# Side-chain substitutions in a minibinder against YbeY

The site on endoribonuclease YbeY from Actinomycetota posed a mixed chemical problem. Aromatic and aliphatic side chains lay beside charged groups and exposed backbone, so a binder had to cover nonpolar surface while replacing the hydrogen bonds that polar groups would otherwise make with water.

The target sequence was: MSSSSSGAVAPGVPSVRSSDNRKDDRTEVDLDALSEFFAAALHREGISPQAEASLTLLDPSEIAQLKQQYLDGDGSATDVLSFPMDGAICPEESAGGSSTWMVGDLLLCPQVAATQAPEHAGNLEDELALLVIHGTLHLLGWDHAEKEERVQMWQRERELFEELQGTPERNPWSEEDYHRAAGNSQTDKAGGLGT

The 92-residue minibinder began as: SRDKIIEFFEKIPPELFDLFIERAQYAVNLYLDNPNDEELRKLAVYINRAFAAEAKNPEAKKEFLALAEEAKKNEYDPKEYPRRFKEAIDNR

Co-folded model of the target and the binder:
């Protein structure tokens, strides 16, 4: 049994199921490449190939609705939402052996990302890569509410980005830039929901 | 975890469950692993009914309704239930 390999993604990475649910947004995205990037990010964070995750593209109105209804948002669109489930912790196998390790769901709005990119990562490709990395770390339990957590998360984001994507067109890890992007992602962190 | 998955589907409108297929499958599987858990059983019924309501394929709609009724009665073949759910999802 052979598996294909690509330069950035090794065989045996976690499975990413992806979907393009946009109806109106025509921003061009290579969803397969972005999904492979997400799987590579999970792998670099030590996530086993038996784990699964999902990546979905949404229109601005849909992601805004979801943010408002799930995270008590203000109805504004955002570039990314992350919904952790098992995260970095492999669930114990249960009777019947039917449990799956589901890291969580990432939802992206390429139209918002494209609008943000010139003042953030520089271009859409780098911006989407950064949002996937940022979302990956949130799914795995990283947080940036406290200054020390924010510094650690930024360091890891940069390491992953440099390893998997290279040098971004624009440096997105200034405190001002990070606060703007993190503000959108911080409200999508579901860690405090119901527990 | 159990409580997180129940809370998730209580907060998300059922017409958006299509964005969270893997999570829905996870919830169904969790019920199948814990068939005496009343809250997980109710969740499995709810998920199947939500997909039935949104299904465009009449055969998938019938299958979701059958799966919901079987979960409600706690009477089904547990080895076939997840495959049937996945097929209904794929054909919805």
């Amino acid at each position: 049994m052979s598996s294909s390999s690509s330069g950035a993604v090794a065989p045996g990475v976690p499975s990413v199921r992806s979907s393009d649910n946009r109806k109106d947004d025509r921003t061009e995205v290579d969803l397969d490449a972005l999904s492979e990037f997400f799987a590579a990010a999970l792998h670099r964070e030590g996530i086993s190939p038996q784990a699964e995750a999902s990546l979905t593209l949404l229109d601005p109105s849909e992601i805004a609705q979801l943010k408002q209804q799930y995270l008590d948002g203000d109805g504004s669109a955002t570039d990314v939402l992350s919904f952790p489930m098992d995260g970095a912790i492999c669930p114990e196998e249960s009777a019947g052996g039917s449990s799956t390790w589901m890291v969580g769901d990432l939802l992206l709005c390429p139209q918002v990302a494209a609008t943000q990119a010139p003042e953030h990562a520089g271009n859409l490709e780098d911006e989407l890569a950064l949002l996937v990395i940022h979302g990956t770390l949130h799914l795995l339990g990283w947080d940036h509410a406290e200054k020390e957590e924010r510094v650690q998360m930024w360091q890891r984001e940069r390491e992953l980005f440099e390893e998997l994507q290279g040098t971004p067109e624009r440096n997105p890890w200034s405190e001002e830039d990070y606060h703007r992007a993190a503000g959108n992602s911080q409200t999508d962190k579901a860690g405090g929901l119901g527990t | 975890s159990r409580d997180k998955i129940i809370e998730f589907f209580e907060k998300i409108p059922p017409e958006l469950f299509d964005l969270f297929i893997e999570r829905a499958q996870y919830a169904v599987n969790l019920y199948l692993d814990n068939p005496n858990d009343e809250e997980l059983r109710k969740l499995a019924v709810y998920i199947n009914r939500a997909f039935a309501a949104e299904a465009k394929n009449p055969e998938a709609k019938k299958e979701f309704l059958a799966l919901a009724e079987e979960a409600k009665k706690n009477e089904y073949d547990p080895k076939e239930y997840p495959r049937r759910f996945k097929e209904a999802i794929d054909n919805r």

All structures and changes in binding were computed, and none was measured. Each trial made substitutions in the best binder so far, termed the incumbent, and they were carried forward only where stated.

## Phenylalanine 8 to leucine, isoleucine 12 to phenylalanine, tyrosine 26 to asparagine

After these substitutions, the binder was predicted to hold the target far more loosely than the incumbent did. Its Phe8 and Ile12 had together covered target Leu66, Tyr70 and Phe83, while its Tyr26 had engaged target Met85 and Asp86. No reliable pose emerged, so disrupted packing was only a plausible cause.

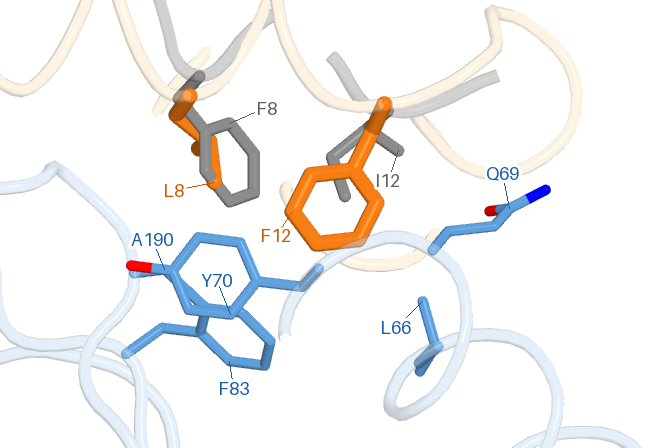
Isoleucine 12 to phenylalanine and phenylalanine 8 to leucine, old side chains gray and new orange, with target Leu66, Tyr70 and Phe83 in blue. Only one of the repeated predictions is pictured each time, with dashes for its possible hydrogen bonds; a bond that most other predictions lack is treated as absent in the text.

## Glutamate 7 to methionine, aspartate 33 to phenylalanine

Once this pair was introduced, modelled binding became neither tighter nor weaker. Binder position 7 made no lasting contact either way. Position 33 exchanged hydrogen bonds to target Ser94, Ser98 and Ser99 for packing against Gly96, suggesting that those bonds were replaceable.

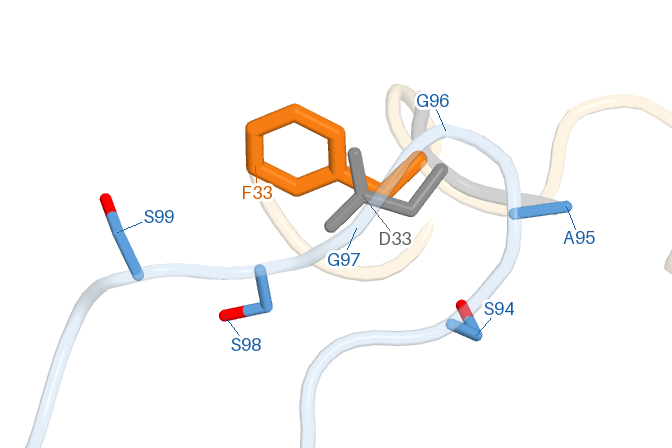
Aspartate 33 to phenylalanine, with target Ser94 through Ser99.

## Arginine 23 to histidine, tyrosine 26 to asparagine

This variant reduced predicted binding and could not be placed confidently. Binder Arg23 had formed a salt bridge with target Asp105 and a hydrogen bond to the backbone of target Phe83. Shortening it and Tyr26, both on the third helix, may have left their partners out of reach.

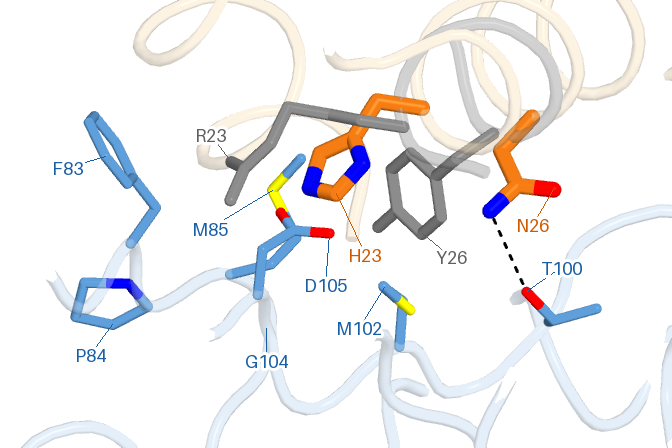
Arginine 23 to histidine and tyrosine 26 to asparagine, with target Phe83, Met85 and Asp105.

## Arginine 23 to tyrosine, aspartate 33 to tyrosine

With both tyrosines in place, the binder was expected to hold on more loosely than the incumbent. Neutral tyrosine could not reproduce the salt bridge to target Asp105, but without a dependable pose neither substitution could be blamed.

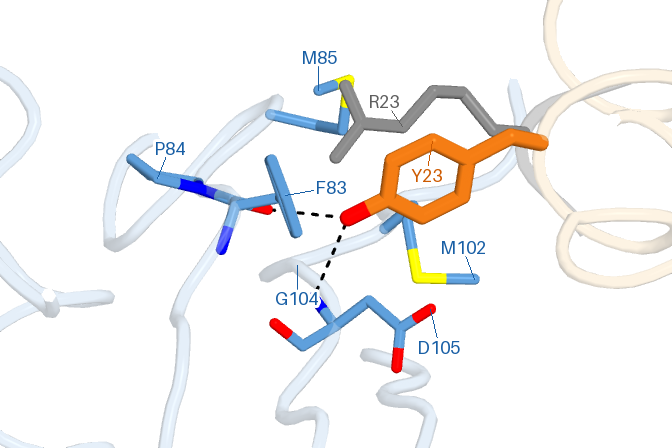
Arginine 23 to tyrosine, with target Phe83, Met85 and Asp105.

## Lysine 11 to arginine, arginine 23 to histidine

Once these were introduced, the design became a much weaker predicted binder. Its Lys11 had rested against target Tyr70 and hydrogen-bonded to that residue's backbone. Two polar attachments may thus have been disturbed together, although the new arrangement remained uncertain.

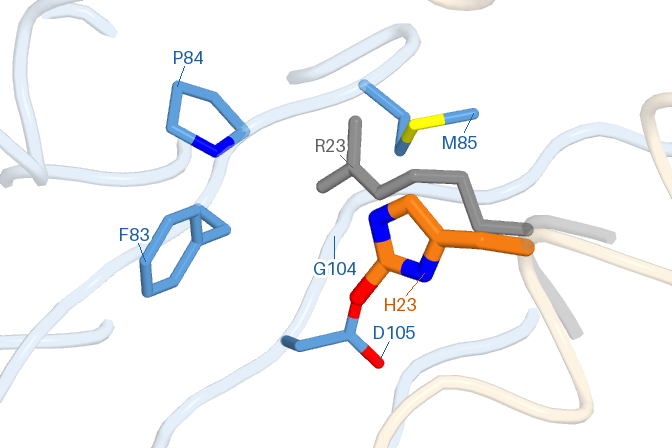
Arginine 23 to histidine, with target Phe83, Pro84 and Asp105.

## Arginine 23 to phenylalanine, tyrosine 26 to lysine

This variant did essentially nothing to computed binding. Binder Phe23 gave up the salt bridge but lay against target Phe83, Met85, Met102, Gly104 and Asp105. Binder Lys26 paired with target Asp86 and hydrogen-bonded to Ser99 and the Thr100 backbone. These gains possibly offset the loss of arginine.

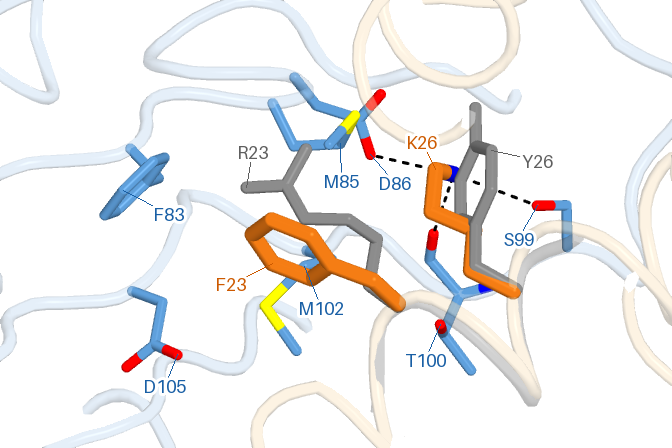
Arginine 23 to phenylalanine and tyrosine 26 to lysine, with target Phe83, Met85 and Asp86.

## Proline 13 to asparagine, arginine 23 to tryptophan

After these substitutions, the modelled hold was looser than the incumbent's. Binder Pro13 had contacted target Gln69 from a loop. Greater loop flexibility or the bulk of tryptophan could have contributed, but no trustworthy pose was available to distinguish them.

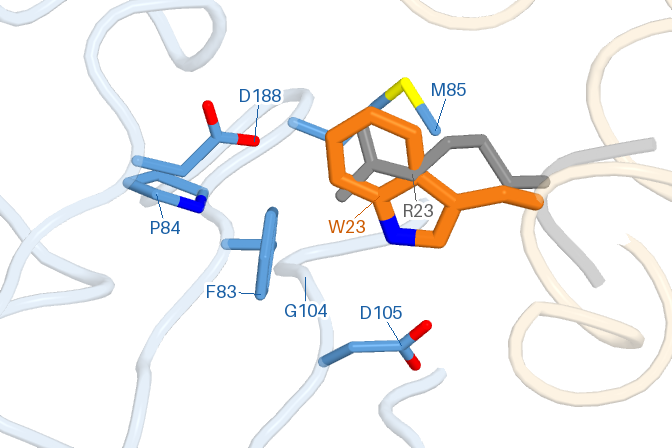
Arginine 23 to tryptophan, with target Phe83, Met85 and Asp105.

## Phenylalanine 8 to leucine, glutamate 22 to tyrosine

Once this pair was introduced, the design became a far tighter predicted binder, and both substitutions were carried forward. Binder Leu8 retained packing against target Tyr70 and Phe83. Binder Tyr22 surrendered glutamate's salt bridge to target Arg17, instead lying against Arg17, Ser18 and Ser54 and hydrogen-bonding to the Ser18 backbone. Binder Asp18 also gained hydrogen bonds to target Asn21. Broader coverage of this target strand probably helped, although neither substitution was tested alone.

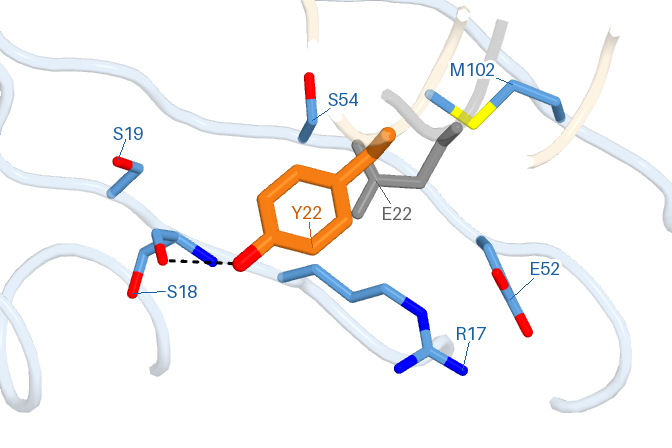
Glutamate 22 to tyrosine, with target Arg17, Ser18 and Ser54.

## Tyrosine 22 to serine, arginine 23 to histidine, proline 82 to tyrosine

Relative to the new incumbent, this variant greatly reduced predicted binding. The pose shifted, and binder Ser22 only grazed the target, abandoning tyrosine's strand contacts. Binder His23 offered target Asp105 a hydrogen bond in place of the salt bridge, while position 82 stayed uninvolved. The losses at binder positions 22 and 23 seemed the likeliest cause.

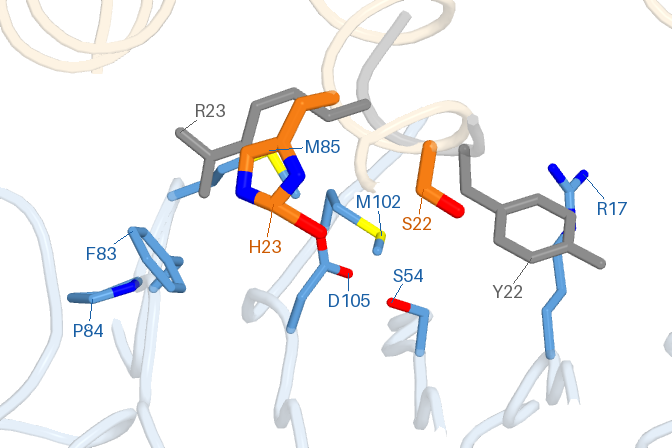
Arginine 23 to histidine and tyrosine 22 to serine, with target Arg17, Ser54 and Asp105.

## Isoleucine 21 to proline, arginine 23 to histidine

After these substitutions, the binder was computed to hold on far more loosely. Its Ile21 had brushed target Ser19, whereas Pro21 found no steady partner in the shifted pose. Binder His23 again hydrogen-bonded to target Asp105, apparently without compensating for arginine's salt bridge and bonds to the Phe83 and Pro84 backbone.

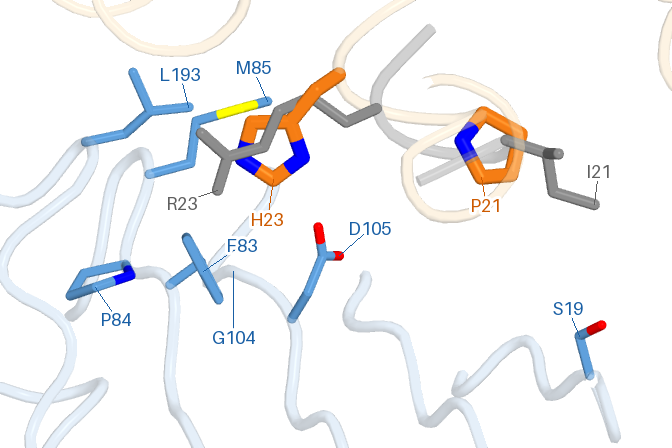
Arginine 23 to histidine and isoleucine 21 to proline, with target Ser19, Phe83 and Asp105.

## Leucine 19 to alanine, isoleucine 21 to proline, arginine 23 to histidine

Once all three were introduced, the design became a tighter predicted binder and the new incumbent. Binder Leu19 had contacted target Asn21, Leu58, Glu62 and Leu66, whereas Ala19 settled against target Thr56 in a shifted pose. Binder Pro21 now met target Ser54, and His23 bonded to target Asp105 through both side chain and backbone.

Only Ala19 distinguished this variant from the preceding one, so it accounted for the reversal in this background. Its small side chain presumably let the neighbouring residues seat differently.

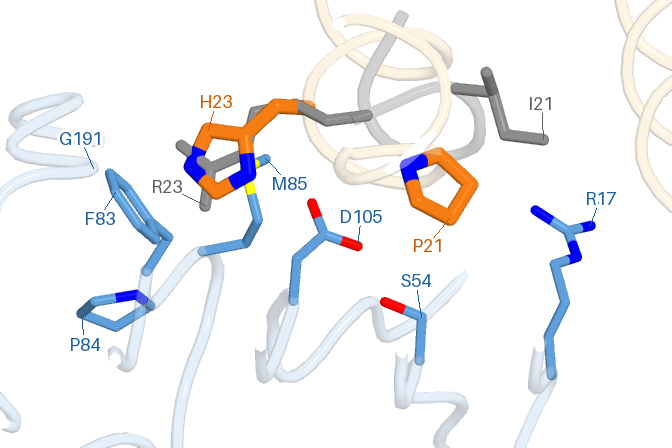
Arginine 23 to histidine and isoleucine 21 to proline, with target Ser54, Phe83 and Asp105.

## Isoleucine 12 to histidine, aspartate 33 to isoleucine

This variant sharply reduced modelled binding. Binder His12 kept contact with target Leu66 and added Gln69 and Tyr70, but binder Lys11 lost its packing against Tyr70. Position 33 had no stable partner before or after. A polar ring may have suited this largely nonpolar patch poorly, despite touching more of it.

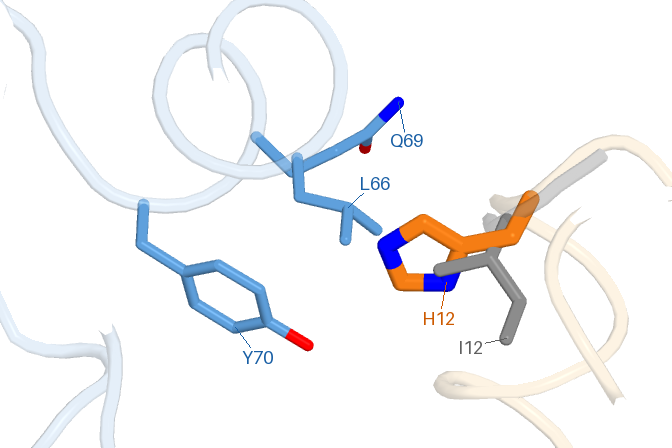
Isoleucine 12 to histidine, with target Leu66, Gln69 and Tyr70.

## Aspartate 33 to glutamate, lysine 86 to glutamate

After these substitutions, the binder was predicted to hold on about as tightly as the incumbent. Its Lys86 had formed a salt bridge with target Glu52 while lying near the like-charged Arg17. Charge reversal removed both attraction and repulsion, which perhaps cancelled. Binder Glu33 remained unengaged.

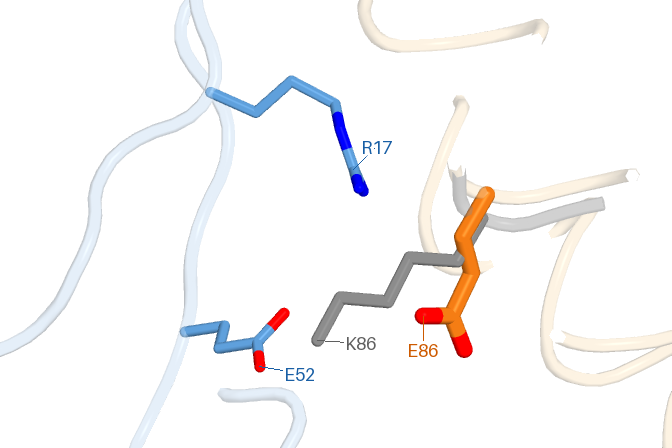
Lysine 86 to glutamate, with target Arg17 and Glu52.

## Isoleucine 12 to leucine, leucine 16 to isoleucine, leucine 30 to isoleucine

Once these isomers were introduced, computed binding became weaker. Binder Leu12 added target Tyr70, Ile16 retained target Glu62 and Leu66, and Ile30 made no steady contact. A backbone hydrogen bond between binder Ser1 and target Leu193 disappeared, but the contacts did not clearly explain the decline.

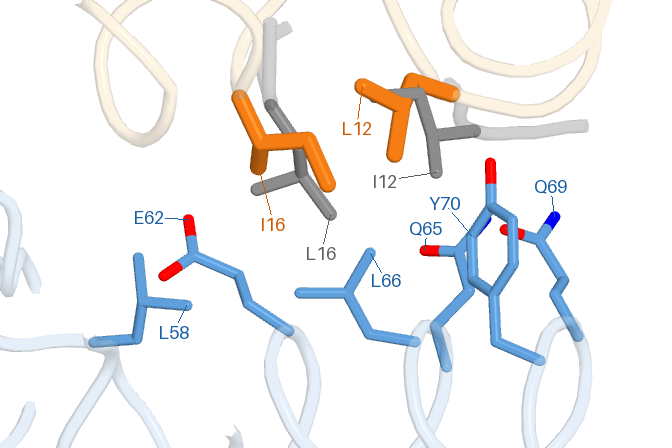
Leucine 16 to isoleucine and isoleucine 12 to leucine, with target Glu62, Leu66 and Tyr70.

## Isoleucine 12 to leucine, alanine 19 to aspartate, arginine 92 to threonine

This variant greatly reduced predicted binding and yielded no credible pose. Binder Arg92 had only skimmed target Ser19, whereas Ala19 had fitted against target Thr56. Burying a carboxylate there would probably be costly, although Leu12 could also have contributed.

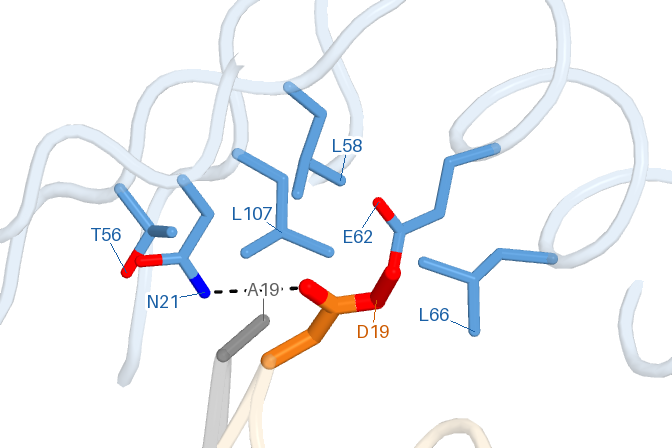
Alanine 19 to aspartate, with target Thr56, Leu58 and Glu62.

## Tyrosine 22 to serine, glutamine 25 to isoleucine

After these substitutions, the binder was predicted to hold on more tightly than the incumbent, and both were kept. Binder Ser22 relinquished tyrosine's contacts with target Arg17 and Glu52 through Ser54, but added hydrogen bonds to target Asp105 and the Gly104 backbone. Binder Ile25, like glutamine before it, contacted target Met102, perhaps as a better nonpolar match. Their contributions were not separated. Serine had made little contact when tried earlier, suggesting that its new bonds depended on the altered pose.

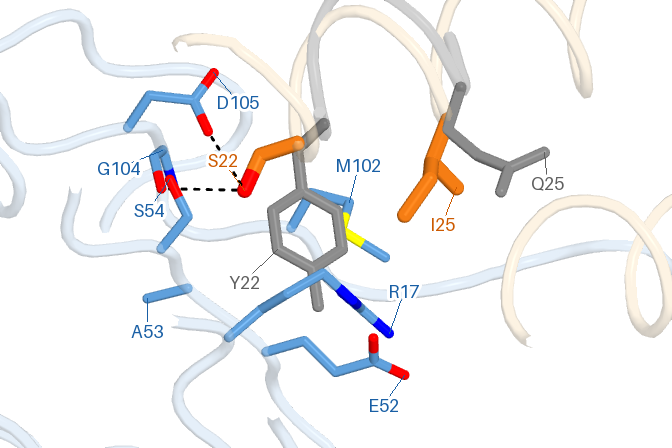
Tyrosine 22 to serine and glutamine 25 to isoleucine, with target Met102, Gly104 and Asp105.

## The resulting design

The best design overall carried Leu8, Ala19, Pro21, Ser22, His23 and Ile25, and was predicted to bind far better than the starting design.

Its sequence was: SRDKIIELFEKIPPELFDAFPSHAIYAVNLYLDNPNDEELRKLAVYINRAFAAEAKNPEAKKEFLALAEEAKKNEYDPKEYPRRFKEAIDNR

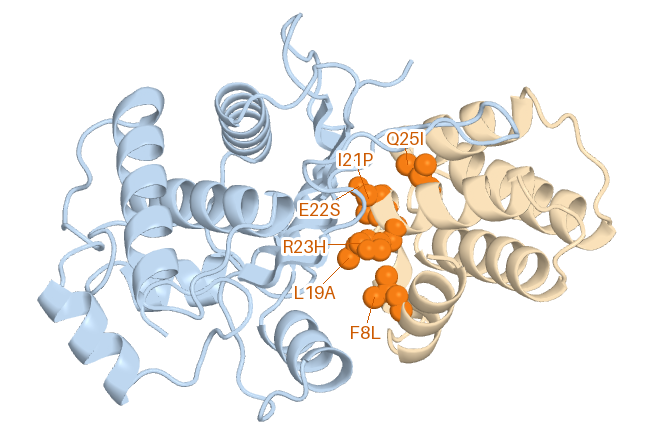
The final complex, with the target pale blue, the binder pale orange and the substituted side chains as orange spheres.

The predictions favored nonpolar side chains at binder positions 8, 12, 16 and 20, together covering target Leu66, Tyr70, Phe83 and Leu107. They also favored a small Ala19 against target Thr56, accompanied by Pro21 and the compact polar pair Ser22 and His23, both hydrogen-bonded to target Asp105. Binder Ile25 and Tyr26 supplied packing for target Met102 and Met85, while binder Asp18, Lys86 and Asp90 gave polar partners to target Asn21, Glu52 and Arg17, respectively.

The predictions disfavored every variant that replaced binder Ile12 or introduced Asn26 or Asp19, although none of these substitutions was tested alone. Binder His23 fared well only in designs containing Ala19, so the modelled preference was for a mutually fitting set of residues at positions 19 to 23, best chosen together.